# Design review: a minibinder for Kbp

The target is Kbp, a bacterial potassium binding protein.

Target sequence: MGLFKFIKNAGAKVFGPNKETRKETARVEGEINEQERQEDQKAARKLEETIRDLSLQVDGLKIDIEGDTATVKGKAKDQSTREKVVLVVGNVEGIAEVDDRMEVENKEPEAVFHTVETGDTLSKISKEHYGDANKYNEIFEANKPMLKHPDKIYPGQVLRIPARK

The starting design is a helical minibinder of 76 residues.

Starting sequence: MSAEELRESILESLEEAMAADDDEAGERVVERVREFKEERERLGLESDEDDEFYWQIQRHLLFFSSKFFRLFMEII

Predicted complex (target, then binder):
């Protein structure tokens, strides 16, 4: 379990009508709260569907979105699956924090999450975290399907750096 | 239309498709991304701004549709 900080998106858009525009026009009290709640619920359901379609097995998967924070519950198949769910949720536009409340039956050493900075390469990140630039492919494989090519990472993207066993 | 204007237009179209929950518009956006990428490659004009744009599209598609996300990842 844990709280993970992801991309800062000042004025980030959320699914549905523009949140900033609705705030300006929605001085109508009850309508604002209900509309935001329904949009957050819809976004949460779509994200749960995406996680299932990516074959990330979490029994009793439940995602709740409030503002820019996503809370994730359920029992993940294993530690890798738990960490991949956090990665997927945290890299979604409009999500700045993931509150991971999932359980895993067999606990393993936890991965480190690294936010890509300008000038980073997987080799540099691998040297930083493993002391060995040649381990970059393990990082690449740990971040599929979010990564398609080991040379293509972007500032602000969050990567999962698996623990060495 | 400049590459910058085209990237912005495609992203705006994606945001509109998402706001309207419009799957047909979403599919058209993914096709526009494919066409944009192919043209940039054909002209040899691929850039860091293009790569940042693809990442922005990816972040939106994760929320919008796993189908479109998978189609997009095959393009990239």
């Amino acid at each position: 379990m844990g709280l993970f900080k992801f991309i800062k998106n000042a004025g980030a858009k959320v699914f549905g009508p523009n949140k900033e525009t609705r705030k300006e026009t929605a001085r109508v009290e009850g309508e604002i709260n209900e509309q935001e709640r329904q949009e957050d619920q819809k976004a949460a359901r779509k994200l749960e569907e995406t996680i299932r379609d990516l074959s990330l097995q979490v029994d009793g998967l439940k995602i709740d979105i409030e503002g820019d924070t996503a809370t994730v519950k359920g029992k993940a198949k294993d530690q890798s699956t738990r960490e991949k769910v956090v990665l997927v949720v945290g890299n979604v536009e409009g999500i700045a924090e993931v509150d991971d409340r999932m359980e895993v039956e067999n606990k393993e050493p936890e991965a480190v999450f690294h936010t890509v900075e300008t000038g980073d390469t997987l080799s540099k990140i691998s040297k930083e975290h493993y002391g060995d630039a040649n381990k970059y492919n393990e990082i690449f494989e740990a971040n599929k399907p979010m990564l398609k090519h080991p040379d293509k990472i972007y500032p602000g993207q969050v990567l999962r750096i698996p623990a060495r066993k | 239309m400049s590459a910058e204007e085209l990237r912005e237009s495609i992203l705006e179209s994606l945001e509109e498709a998402m706001a309207a929950d419009d799957d047909e518009a979403g599919e058209r956006v993914v096709e526009r991304v494919r066409e944009f990428k192919e043209e940039r490659e054909r002209l040899g004009l691929e850039s860091d701004e293009d790569d940042e744009f693809y990442w922005q599209i990816q972040r939106h598609l994760l929320f919008f549709s796993s189908k479109f996300f998978r189609l997009f990842m095959e393009i990239i």

The site on Kbp combines a helical face running from K42 to L54, a patch around V88, N91, V92 and E93, and a stretch from P145 to Q157, with K13 and V14 at the edge. The binder meets it mainly with helices 3 and 4. All structures are predicted, and every binding outcome is computed from them rather than measured.

Substitutions always refer to the binder, and each step modifies the best design so far, initially the starting design.

## Step 1: A19->L/R59->Y/F64->L

A19 has no steady target contact, R59 forms a salt bridge with target E93, and the backbone of F64 hydrogen-bonds to target K46.

Predicted affinity is lower than for the starting design. The variant has no reliable pose, so its contacts are unknown. Trading a charge partner of E93 for a bulky ring may contribute.

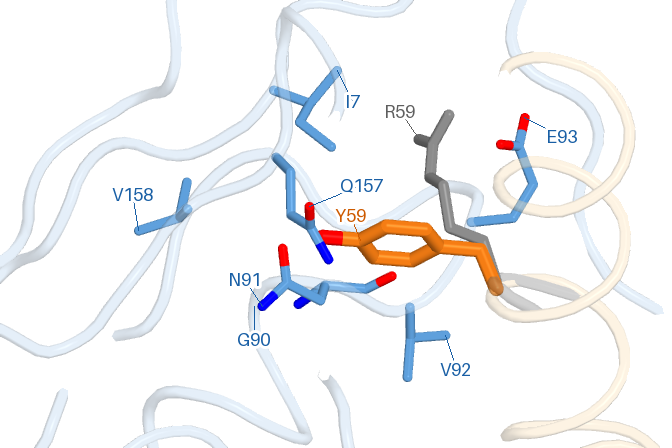
R59->Y overlaid on the earlier pose near target N91, V92 and E93, with the old side chain gray, the new one orange and target residues blue. Each close-up shows one of several predicted models, with close polar atoms joined by dashes; some don't hold up in repeat predictions, and the text doesn't count them.

## Step 2: L62->I/F69->M

L62 packs against target V92 and M146, and its backbone hydrogen-bonds to T50. F69 lies against target L54, P145 and M146.

The prediction is worse than for the best design so far, and the complex cannot be placed with confidence. Both substitutions remain hydrophobic, which suggests that shape matters at one or both positions.

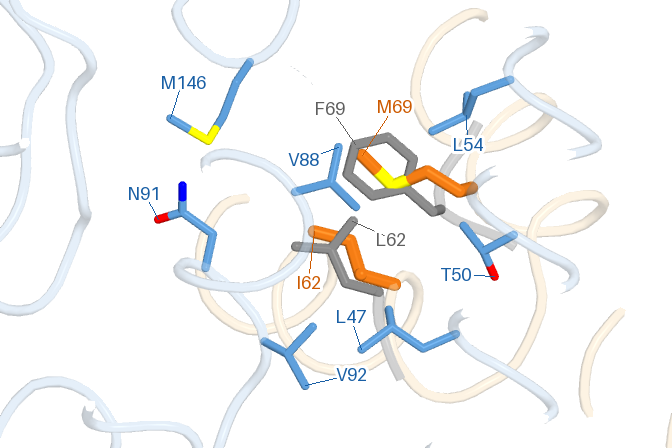
L62->I/F69->M with target T50, L54, V92 and M146.

## Step 3: R59->Y/F63->Y/S66->A

R59 pairs with target E93, F63 sits among target F15, A43, I65 and V92, and S66 hydrogen-bonds to target D53.

This variant is predicted to show weaker binding than the best design so far. No dependable pose emerges. It removes polar partners for E93 and D53 and adds a hydroxyl in hydrophobic surroundings, any of which could be costly.

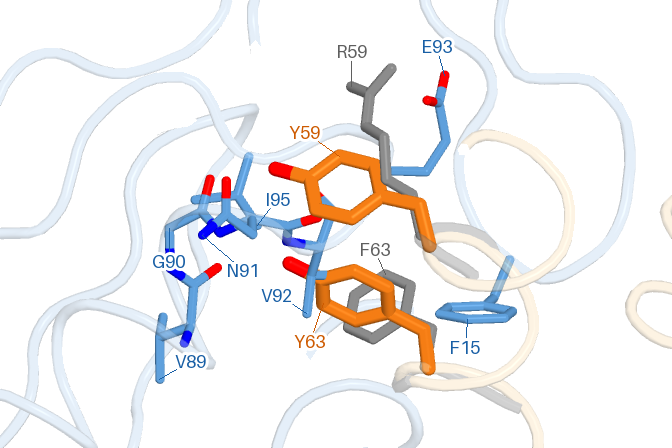
F63->Y/R59->Y overlaid on the earlier pose near target F15, V92 and E93.

## Step 4: L62->F/F69->V

L62 covers target V92 and M146, while F69 covers target L54, P145 and M146.

Modelled binding is weaker than in the best design so far, again without a trustworthy pose. Enlarging one side chain and shrinking the other may crowd the first site and leave a gap at the second.

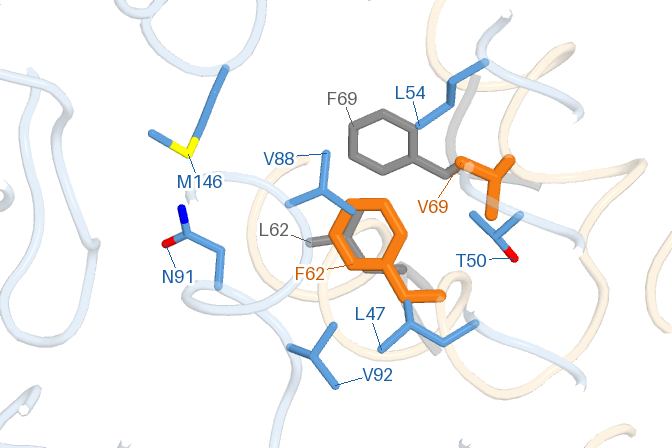
L62->F/F69->V with target L47, L54, V92 and M146.

## Step 5: D51->Y/W55->F/R59->S

In helix 3, D51 touches target Y154 and forms a salt bridge with K152. W55 rests on target Y154, G156 and Q157, and R59 pairs with target E93.

The variant is predicted to be a better binder, and it becomes the best design so far. Y51 packs against K152 and Y154, and F55 against Q157. S59 hydrogen-bonds to E93, and their backbones bond as well. The design gives up both salt bridges, so a closer backbone approach and aromatic packing plausibly outweigh them, though no single substitution can take the credit.

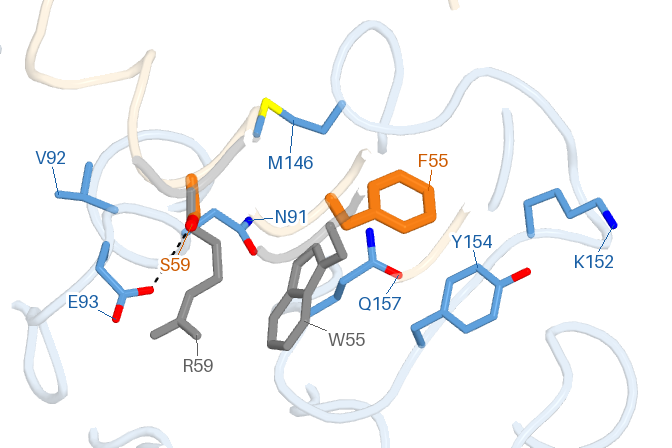
W55->F/R59->S with target E93, Y154 and Q157.

## Step 6: Q58->F/M73->G

Q58 packs against target M146 and hydrogen-bonds to its backbone. M73 lies against target K148 and bonds to it through its own backbone.

Predicted affinity is far lower than for the best design so far, and the pose is unresolved. Phenylalanine cannot supply the glutamine's hydrogen bond, while glycine removes packing and may loosen helix 4.

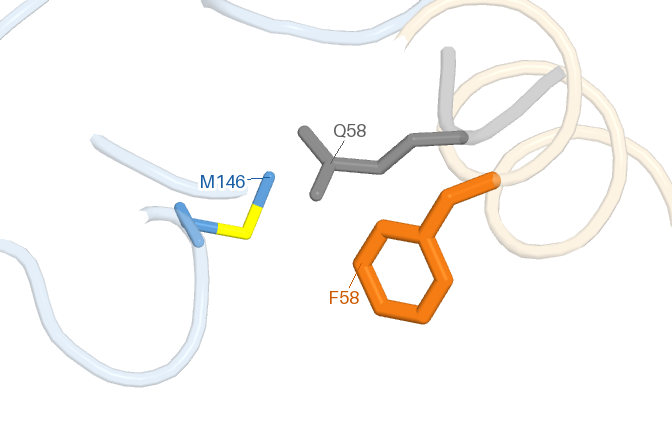
Q58->F overlaid on the earlier pose beside target M146.

## Step 7: E52->V/F63->M

E52 touches target Y154, and F63 packs against target A43 and V92.

The prediction is far better than for the best design so far, and both substitutions are carried forward. V52 stays on Y154, while M63 keeps A43 and V92 and also reaches E93. Binder L62 gains target V88, although binder D21 stops packing against target K42. Flexible methionine may let the helix settle more closely, and valine may suit the face of Y154 better than a charged side chain.

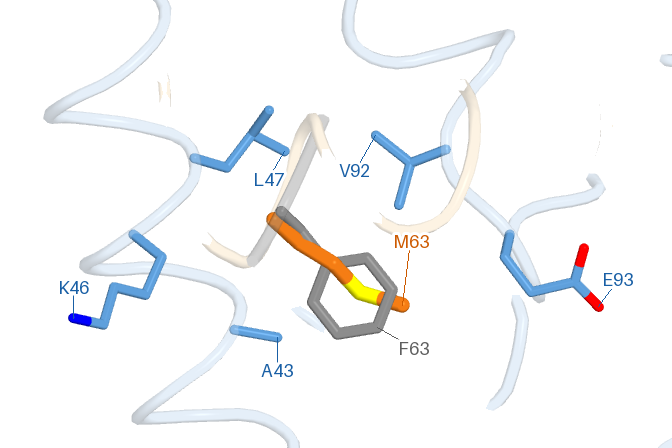
F63->M with target A43, V92 and E93.

## Step 8: Y51->D/S59->R/H60->K

Y51 packs against target K152 and Y154. S59 hydrogen-bonds to target E93, which H60 also touches.

Computed binding is weaker for this variant than for the best design so far. D51 forms a salt bridge with K152 and K60 with E93, but R59 keeps only the packing and the backbone bond. Binder D48 loses target Y154, and binder L62 loses target V88. The added charge pairs apparently do not repay the lost fit.

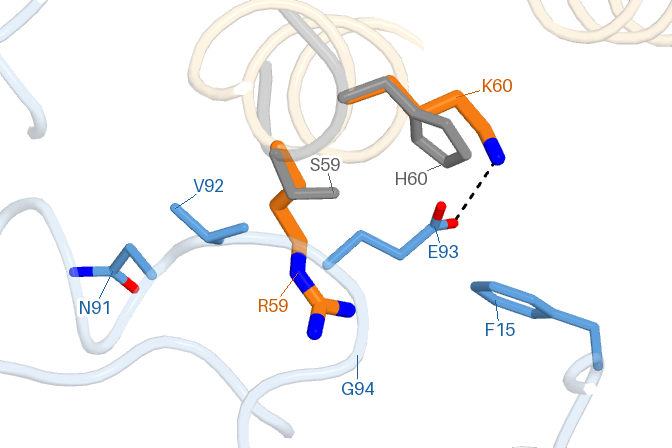
S59->R/H60->K with target N91, V92 and E93.

## Step 9: M63->F/R70->H

M63 contacts target A43, V92 and E93, whereas R70 only grazes target D53.

Modelled binding is much weaker than in the best design so far. F63 picks up target L47 and I65 but loses E93, and H70 merely brushes D53 and L54. Together with step 7, this suggests that a rigid ring fits position 63 less well than a flexible chain, though H70 may share the blame.

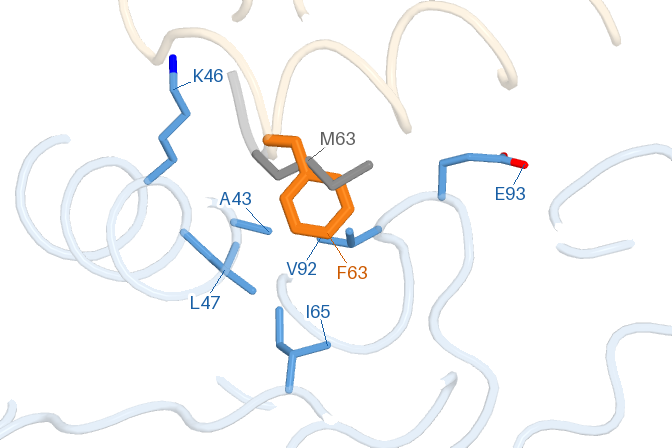
M63->F with target A43, L47, I65, V92 and E93.

## Step 10: A19->L/F55->Y/L62->R

The backbone of A19 now hydrogen-bonds to target K42, and F55 touches target Y154 and Q157. L62 nestles among target V88, N91, V92 and M146, with its backbone bonded to T50.

The prediction points to a much worse binder than the best design so far, with no credible pose. Placing a charge in the largely hydrophobic site of L62 is the likeliest cause, although it is not isolated.

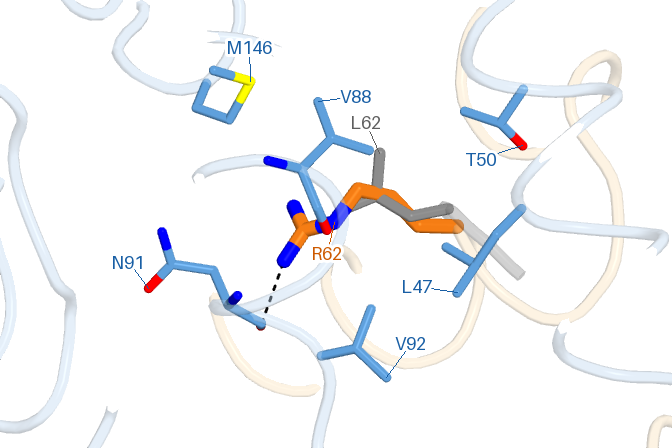
L62->R with target V88, N91, V92 and M146.

## Step 11: Y51->F/R70->A/M73->D

Y51 lies against target K152 and Y154, and R70 lightly touches target D53. M73 packs against target K148, with a backbone hydrogen bond to it.

Predicted affinity is far below that of the best design so far. F51 keeps the same partners, A70 has no steady contact, and D73 forms a salt bridge with K148. Binder F55 loses target Y154, and binder S59 loses a hydrogen bond to target E93. A charge pair may be a poor replacement for methionine packing along the lysine.

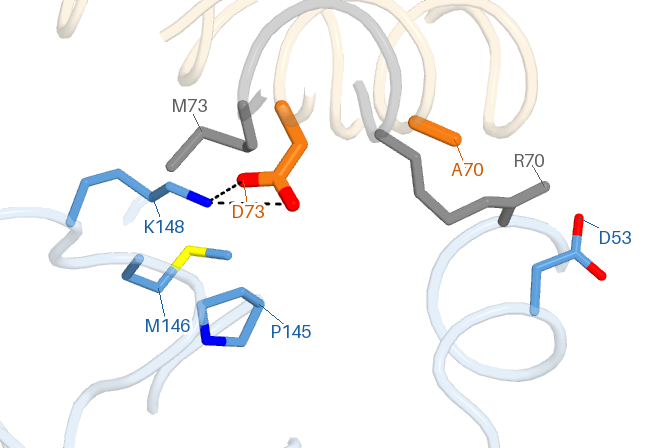
M73->D/R70->A with target D53, M146 and K148.

## Step 12: Y51->D/F55->W/M63->V

Y51 and F55 share target Y154, and also touch K152 and Q157 respectively. M63 spans target A43, V92 and E93.

The prediction is worse than for the best design so far. D51 gains a salt bridge with K152 and a hydrogen bond to Y154, while W55 shifts to G156 and Q157. V63 touches L47 and V92 but loses A43 and E93, perhaps because it is too short. As in step 8, binder D48 leaves Y154 when aspartate occupies position 51.

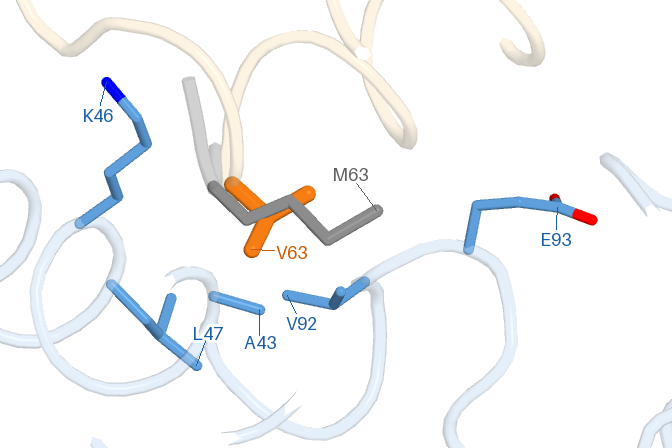
M63->V with target A43, L47, V92 and E93.

## Step 13: Q58->I/L62->Y/M73->Y

Q58 hydrogen-bonds to the backbone of target M146, L62 packs between that residue and target V88, N91 and V92, and M73 rests on target K148.

Binding is expected to be much weaker than in the best design so far. I58 turns to target Y154, and Y62 keeps its other partners but loses M146. Y73 touches M146 and K148 but drops its backbone bond to K148. The loss of the hold that helix 3 has on M146 is a plausible explanation.

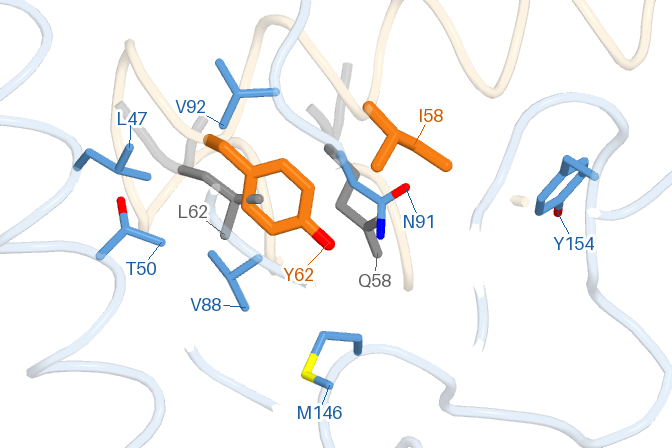
L62->Y/Q58->I with target V92, M146 and Y154.

## Step 14: E15->K/M63->K/F68->A

Neither E15 nor F68 has a steady target contact. M63 packs against target A43, V92 and E93.

Modelled binding is stronger, and this variant becomes the best design so far. K63 still packs against A43 and V92, and adds a salt bridge with E93 and a hydrogen bond to its backbone. Binder F55, S66 and F69 gain target V14, E49 and T50 respectively, while binder S59 keeps only its backbone bond and packing with E93. Lysine seems to combine a methionine-like stalk with a well-placed charge. K15 and A68 stay off the target, but indirect effects remain possible.

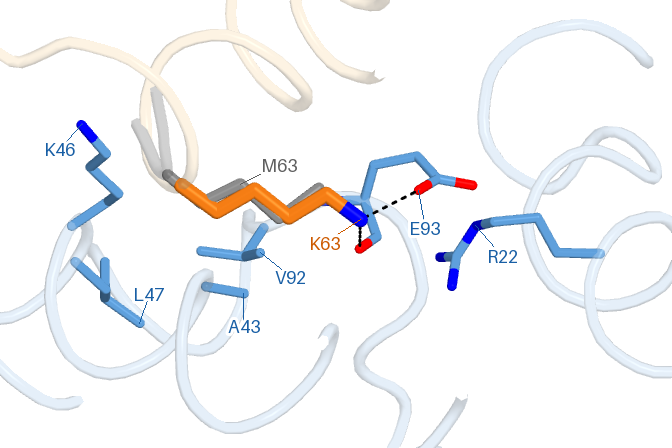
M63->K with target A43, V92 and E93.

## Step 15: S66->L/R70->S

S66 sits against target E49, T50 and D53 and hydrogen-bonds to D53, which R70 also touches.

The variant is predicted to be a much worse binder than the best design so far. L66 only packs against D53, S70 has no steady contact, and binder F69 loses target L54. This acidic patch probably prefers a small hydrogen-bond donor, and leucine may push helix 4 away.

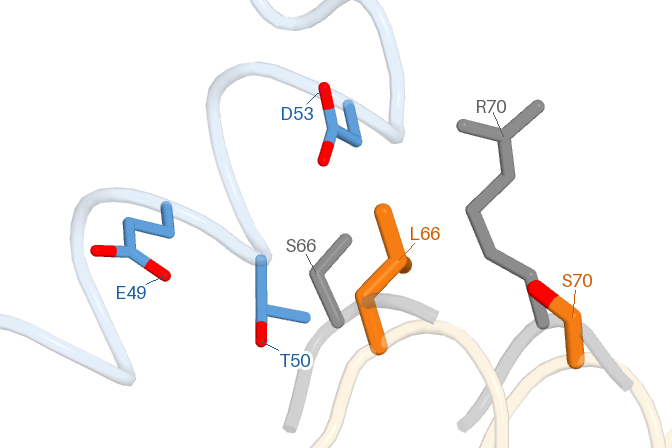
S66->L/R70->S with target E49, T50 and D53.

## Step 16: Q56->M/Q58->M/R70->K

Q56 hydrogen-bonds to the backbone of target K13 and touches V14. Q58 bonds to the backbone of target M146, and R70 packs against target D53.

Predicted affinity is lower than for the best design so far. M56 touches target F15 and M58 stays on M146, but both hydrogen bonds disappear. K70 gains one to the backbone of D53, apparently too little to compensate. Methionine roughly matches glutamine in length, so the missing amides are the likely problem.

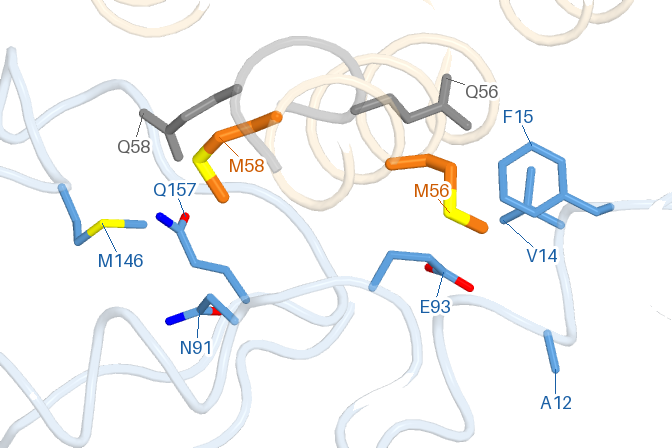
Q56->M/Q58->M with target V14, F15 and M146.

## Step 17: F55->V/Q56->G/Q58->F

F55 packs against target V14, G156 and Q157. Q56 and Q58 bond to the backbones of target K13 and M146.

The prediction is far worse than for the best design so far, and no pose is reliable. The variant removes both amides, shrinks a packing side chain and puts glycine inside helix 3, so several causes may add up.

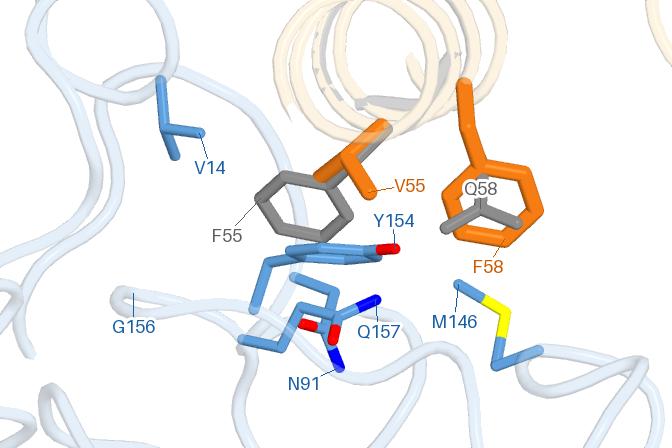
F55->V/Q58->F overlaid on the earlier pose near target V14, M146 and Q157.

## Step 18: S59->T/L62->V/F64->L

S59 bonds backbone to backbone with target E93, L62 packs against target N91, V92 and M146, and F64 just grazes target K46.

This variant is expected to bind much more weakly than the best design so far. T59 keeps the backbone bond and adds N91, and the backbone of L64 bonds to K46. V62 touches target L47 and V92 but loses N91 and M146. Binder Q58 also loses M146, although binder F69 gains it. Valine probably reaches too little of the leucine's site, and the added beta branching may strain the helix.

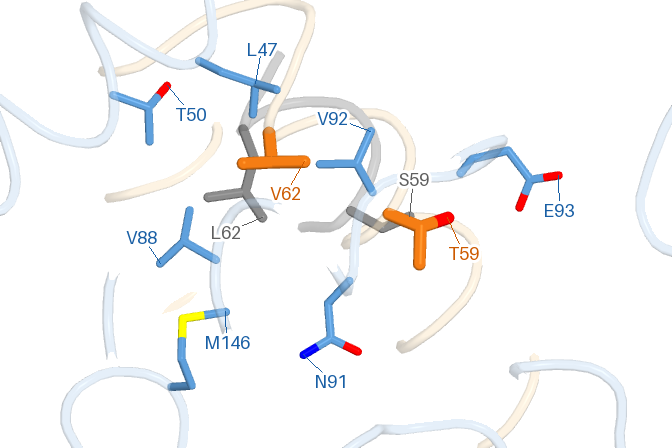
L62->V/S59->T with target L47, V92, E93 and M146.

## The final design

The best design overall comes from step 14 and carries E15->K/D51->Y/E52->V/W55->F/R59->S/F63->K/F68->A. Its predicted binding is far better than that of the starting design, with a confidently modelled interface.

Final sequence: MSAEELRESILESLKEAMAADDDEAGERVVERVREFKEERERLGLESDEDYVFYFQIQSHLLKFSSKAFRLFMEII

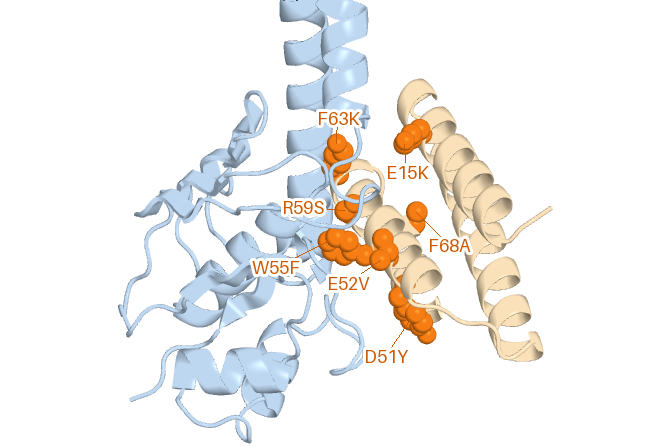
The final complex, with the target pale blue, the binder pale orange and side chains that differ from the start as orange spheres.

## What Kbp wants from a binder

Every step changes several residues, so these preferences are inferred from combinations.

At the center, the predictions favor leucine at binder position 62, against target V92 and M146. Every variant that replaces it fares worse. They also favor a long, flexible side chain at 63, ideally lysine, which packs against target A43 and V92 while reaching E93. Serine at 59 accompanies a close backbone approach to E93.

Along helix 3, the predictions favor Y51, V52 and F55 for packing around target K152 to Q157, and glutamines at 56 and 58 for bonding to the backbones of target K13 and M146. In helix 4, they favor keeping S66 and R70 at target D53, F69 on target L54, and M73 along target K148.

They argue against rings or short branched side chains at 62 and 63, hydrophobic replacements for the glutamines or S66, and salt bridges gained at the expense of packing.